User: The target is a DUF3284 domain-containing protein: MNTFKTEVLLKYSAKDIFNIFTKSARLNFPNFNEKKAVGTFVQQKNNKRFKVEITNFEKNRVYEIKTSNKRESTITRYELVHIDLENTKLIFIESESKRNIFGKINSALVRVLFGKRQPEEFNKFIKKLEMELENNSVNL

The starting antibody Fv, numbered sequentially along each chain, is: VH: EVQLQQSGAELVKPGASVKLSCKASGYTFTIRYFYWVKQRPGQGPEWIGEIRTSTGRAKFNEKFKSKATLTVDKSSSTAYIQLSSLTSEDSAVYYCSSENPYDPSERGLAYWGQGTTLTVSS VL: DVVMTQTPKFLLVSAGDRVTITCKASQSVYSQLAWYQQKPGQSPKLLIYYASNRFTGVPDRFTGSGYGTDFTFTISAVQAEDLAVYFCQQLNSLSPTFGGGTKLEIK

All structures and binding effects here are computed, with no experimental test.

Round 1 makes heavy R107->L and light Y30->L. What happens?

Reply: Predicted binding is far weaker. Heavy R107 hydrogen-bonds to the target's L9 backbone and salt-bridges to its E130, and leucine can do neither. Light Y30 packs against target T6 and E7 and hydrogen-bonds to E7, whereas leucine meets only V8. Both losses may contribute.

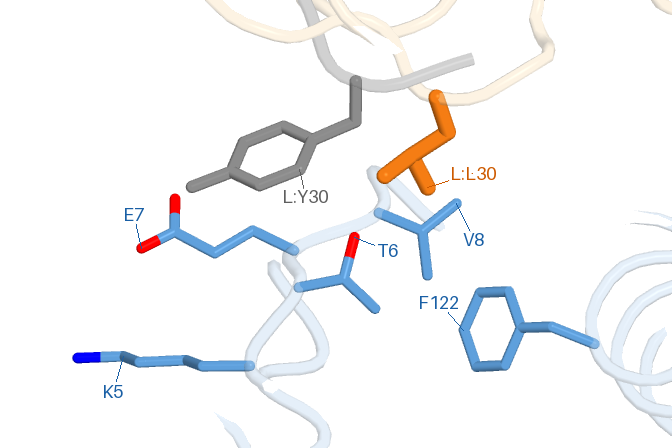
Light Y30->L is shown near target T6, E7 and V8, with the old side chain gray, the new one orange and the target blue. Only one of the repeated predictions is pictured each time, with dashes for its possible hydrogen bonds; the description keeps to bonds found in a majority of the models.

User: What about heavy P104->L with light Y30->Q?

Reply: This ranks worse than the start. Heavy L104 rests against target E134, as proline does. Light Q30 still lies along target T6 and E7, but its hydrogen bond moves from E7 to T6. With contacts so similar, the cost may come from losing proline's rigidity or tyrosine's broad ring.

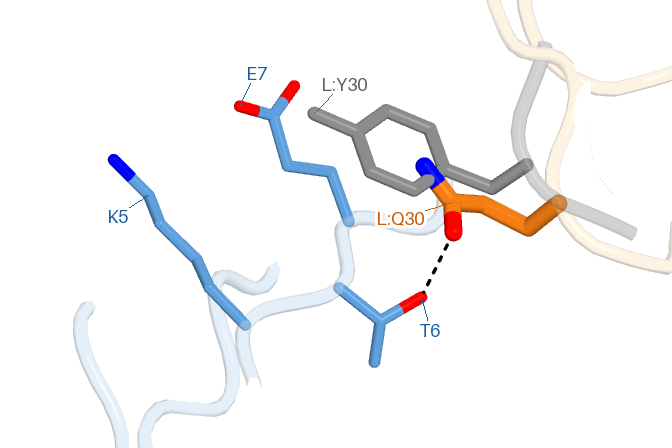
Light Y30->Q is shown with target K5, T6 and E7.

User: And heavy R52->K with light Y30->T?

Reply: The pair is inferior to the start by the score. Heavy K52 still touches target E86 but loses the salt bridge, despite keeping the positive charge. The short light T30 scarcely reaches target T6 and E7, and light Y50 loses contact with target N123.

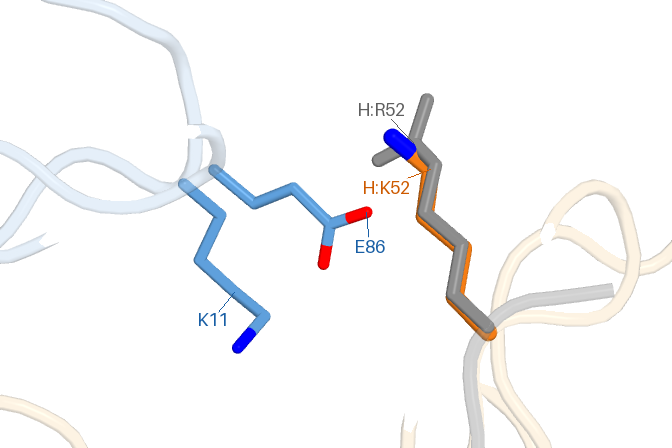
Heavy R52->K is shown with target K11 and E86.

User: Round 4 tries heavy D103->S and heavy S105->G. How does it fare?

Reply: Predicted binding is stronger, making this the best design so far, and both mutations carry forward. The contacts don't explain the gain. Heavy position 103 gives up its salt bridge to target K127, and glycine only grazes target K127 and E130, where serine offers packing and a backbone hydrogen bond. Light L94 also trades target I83 for L9. Perhaps the CDR-H3 loop sits more comfortably, but neither mutation can be credited alone.

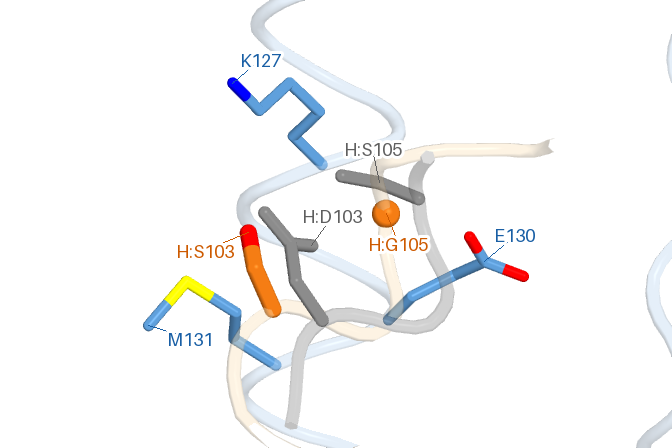
Heavy D103->S and S105->G are shown with target K127, E130 and M131.

User: What do heavy Y33->K and heavy T55->R do?

Reply: They rank worse than the round 4 design. Heavy Y33 leans on target K11, while lysine hardly touches it, possibly because like charges repel. Heavy R55 loses threonine's hydrogen bond to target E86. Nearby, heavy R52 takes over from heavy R32 in bonding to the target's K11 backbone.

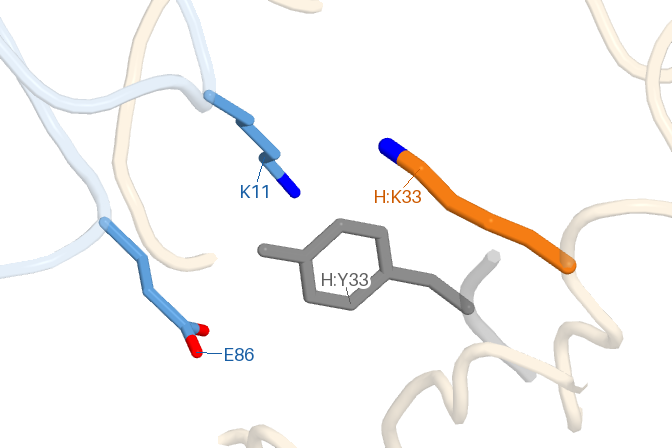
Heavy Y33->K is shown with target K11 and E86.

User: How about heavy R32->E and light S31->T?

Reply: Predicted binding is weaker. Heavy R32 hydrogen-bonds to the target's K11 backbone and Y12, and salt-bridges to its E134. Glutamate keeps no lasting contact, plausibly repelled by E134. Light T31 gains packing against target P119 and a hydrogen bond to N123, apparently too little to compensate.

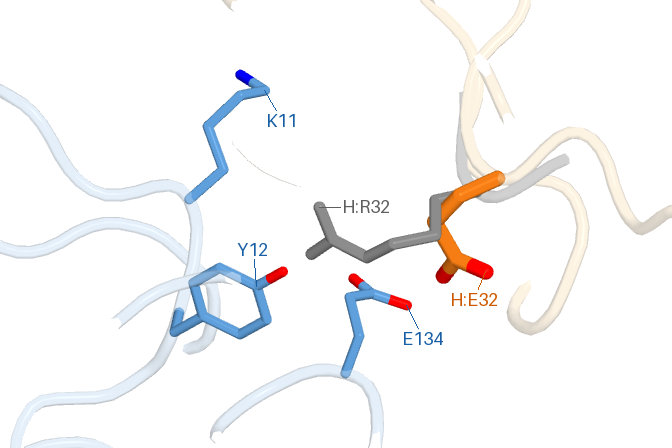
Heavy R32->E is shown with target K11, Y12 and E134.

User: Round 7 pairs heavy G105->P with light S31->D. What is the result?

Reply: By the score, it is inferior to the best design so far. Heavy position 105 has little target contact either way, so proline may be constraining the loop unfavorably. Light D31 gains a hydrogen bond to target N123, but light Y49 loses its bond to target K127, and light Y67 comes away from target P119.

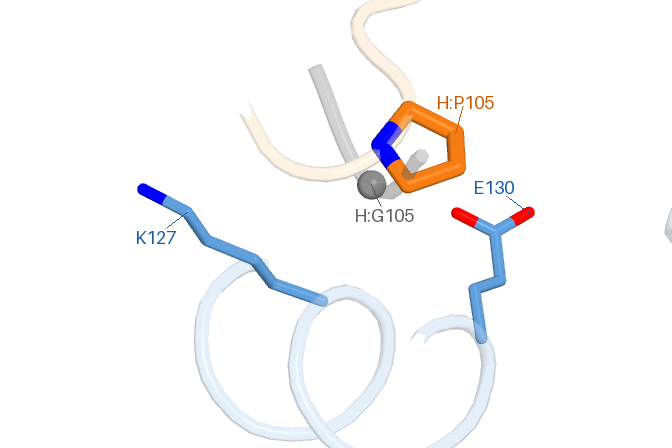
Heavy G105->P is shown with target K127 and E130.

User: And heavy R57->S with heavy R107->L?

Reply: The design ranks worse. Serine loses heavy R57's salt bridge to target E86, and leucine again forfeits heavy R107's links to target L9 and E130. Both rounds containing heavy R107->L fall behind, suggesting that this arginine matters, though neither isolates it.

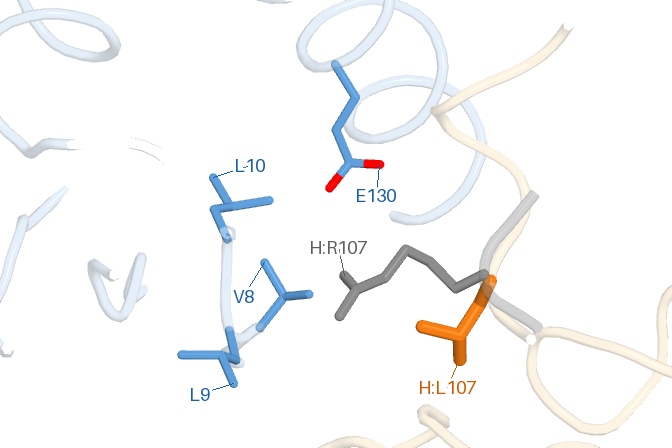
Heavy R107->L is shown with target V8, L9, L10 and E130.

User: What comes of heavy R32->S and light S31->N?

Reply: They give weaker predicted binding. Heavy S32 hydrogen-bonds to target E134 but lacks arginine's salt bridge and its reach to target K11 and Y12. Light N31 bonds to target N123, while light Y67 loses target P119. Threonine, aspartate and asparagine at light 31 all make that bond without their designs moving ahead.

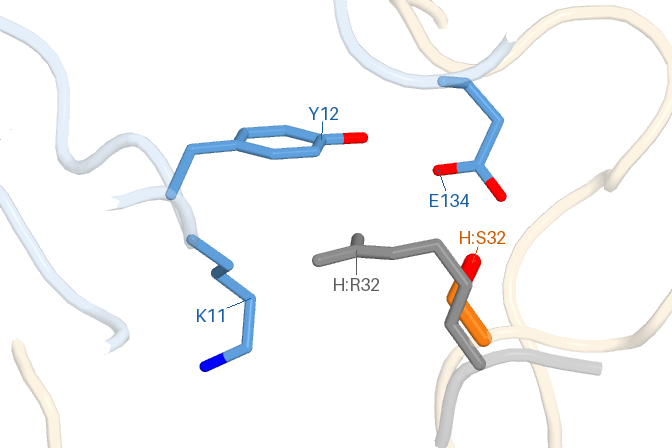
Heavy R32->S is shown with target K11, Y12 and E134.

User: Round 10 makes heavy K59->R and light Y30->R. Where does it rank?

Reply: It ranks far worse than the best design so far. Heavy R59 preserves the salt bridge to target D84. Light R30, however, leaves target T6 and E7 for V8, F122 and N123. That shift seems the likelier cause, although heavy P104 and light Y49 also lose contacts with the target helix.

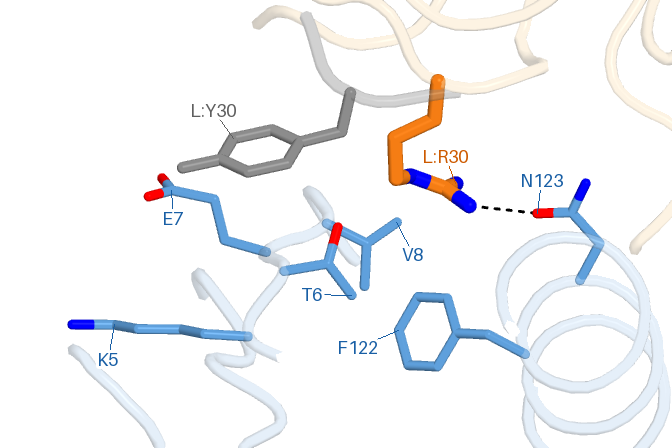
Light Y30->R is shown with target T6, E7, V8, F122 and N123.

User: What about heavy P104->T with light Y30->Q?

Reply: Predicted binding is much weaker. Heavy P104 nestles against target E130, M131 and E134, while threonine misses the nonpolar M131. Light Q30 hydrogen-bonds to target T6 but loses tyrosine's packing along T6 and E7. The rings may fit these surfaces better than their polar replacements.

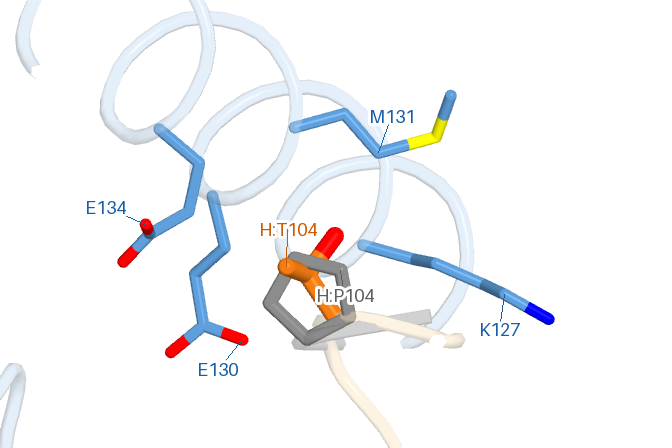
Heavy P104->T is shown with target E130, M131 and E134.

User: And heavy R57->K with light S93->V?

Reply: This variant is inferior by the score. Lysine loses heavy R57's packing and salt bridge with target E86, as though arginine's longer reach and forked tip matter beyond charge. Light position 93 stays peripheral, brushing target K89 instead of L9.

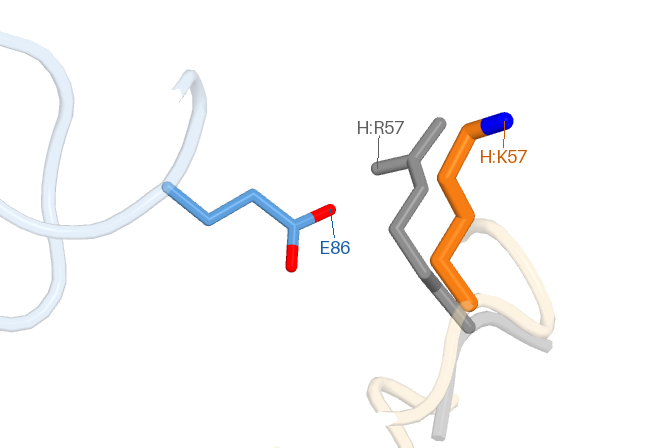
Heavy R57->K is shown with target E86.

User: How do heavy Y33->L and light L94->G fare?

Reply: They rank worse. Heavy L33 maintains packing against target K11, but glycine has no side chain to replace light L94 against target L9 and N87. Heavy K59's salt bridge to target D84 also disappears. Either loss could contribute.

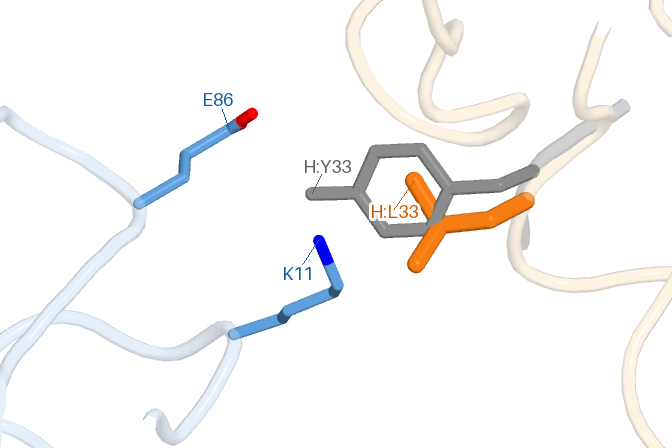
Heavy Y33->L is shown with target K11 and E86.

User: Round 14 tries heavy R32->L and light Q32->W. What happens?

Reply: The result is superior by the score to the round 4 design, and both mutations are kept. Light Q32 touches only target V8, whereas tryptophan covers V8, F122 and I126 and hydrogen-bonds to the E7 backbone. Heavy L32 retains packing against target E134 but gives up arginine's polar links, while heavy Y35 and R52 gain hydrogen bonds to target K11. Filling the hydrophobic patch between strand and helix plausibly outweighs the losses, though the mutations are not tested separately.

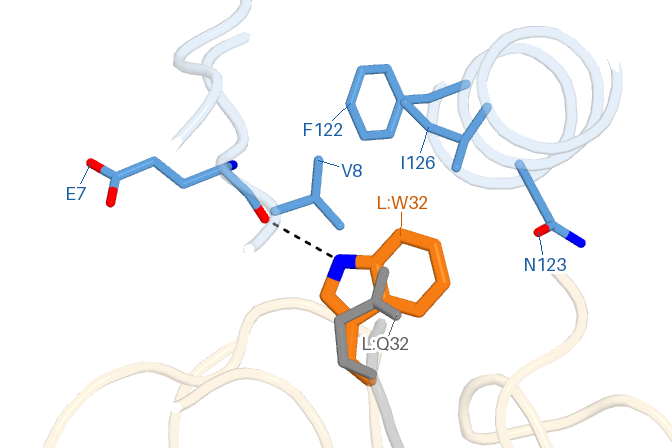
Light Q32->W is shown with target E7, V8, F122 and I126.

User: Which design is best overall, and what does this target want?

Reply: The round 14 design, which ranks better than the start and has a confidently predicted interface. It carries heavy R32->L, D103->S and S105->G, plus light Q32->W: VH: EVQLQQSGAELVKPGASVKLSCKASGYTFTILYFYWVKQRPGQGPEWIGEIRTSTGRAKFNEKFKSKATLTVDKSSSTAYIQLSSLTSEDSAVYYCSSENPYSPGERGLAYWGQGTTLTVSS VL: DVVMTQTPKFLLVSAGDRVTITCKASQSVYSWLAWYQQKPGQSPKLLIYYASNRFTGVPDRFTGSGYGTDFTFTISAVQAEDLAVYFCQQLNSLSPTFGGGTKLEIK

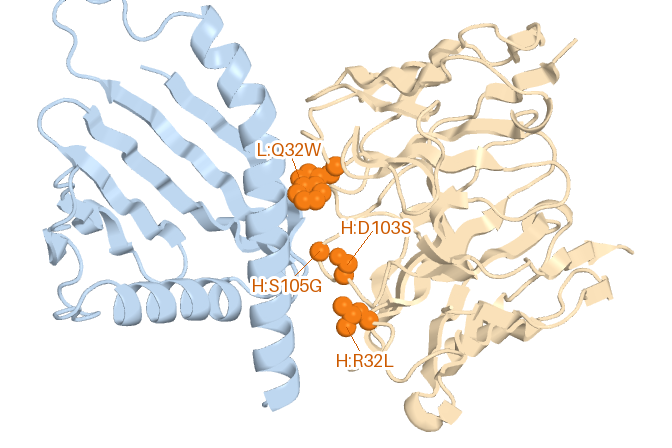
The final complex is shown with the target pale blue, the binder pale orange and side chains that differ from the start as orange spheres.

With paired mutations, individual preferences remain inferences. On the light chain, the predictions favor bulky packing groups: tryptophan at 32 against target V8, F122 and I126, tyrosine at 30 along target T6 and E7, and leucine at 94 by target L9, I83 and N87.

On the heavy chain, they favor arginine at 107 for the target's L9 backbone and E130, at 57 for its E86, and at 52 for its K11 backbone and E134. Heavy Y33, Y35 and the acidic E50 surround target K11. Heavy P104 meets target M131, flanked by small, uncharged residues.

The predictions disfavor designs that replace light Y30 or heavy R107, swap heavy R52 or R57 for lysine, strip light L94 of its side chain, or put like charges beside target K11 or E134.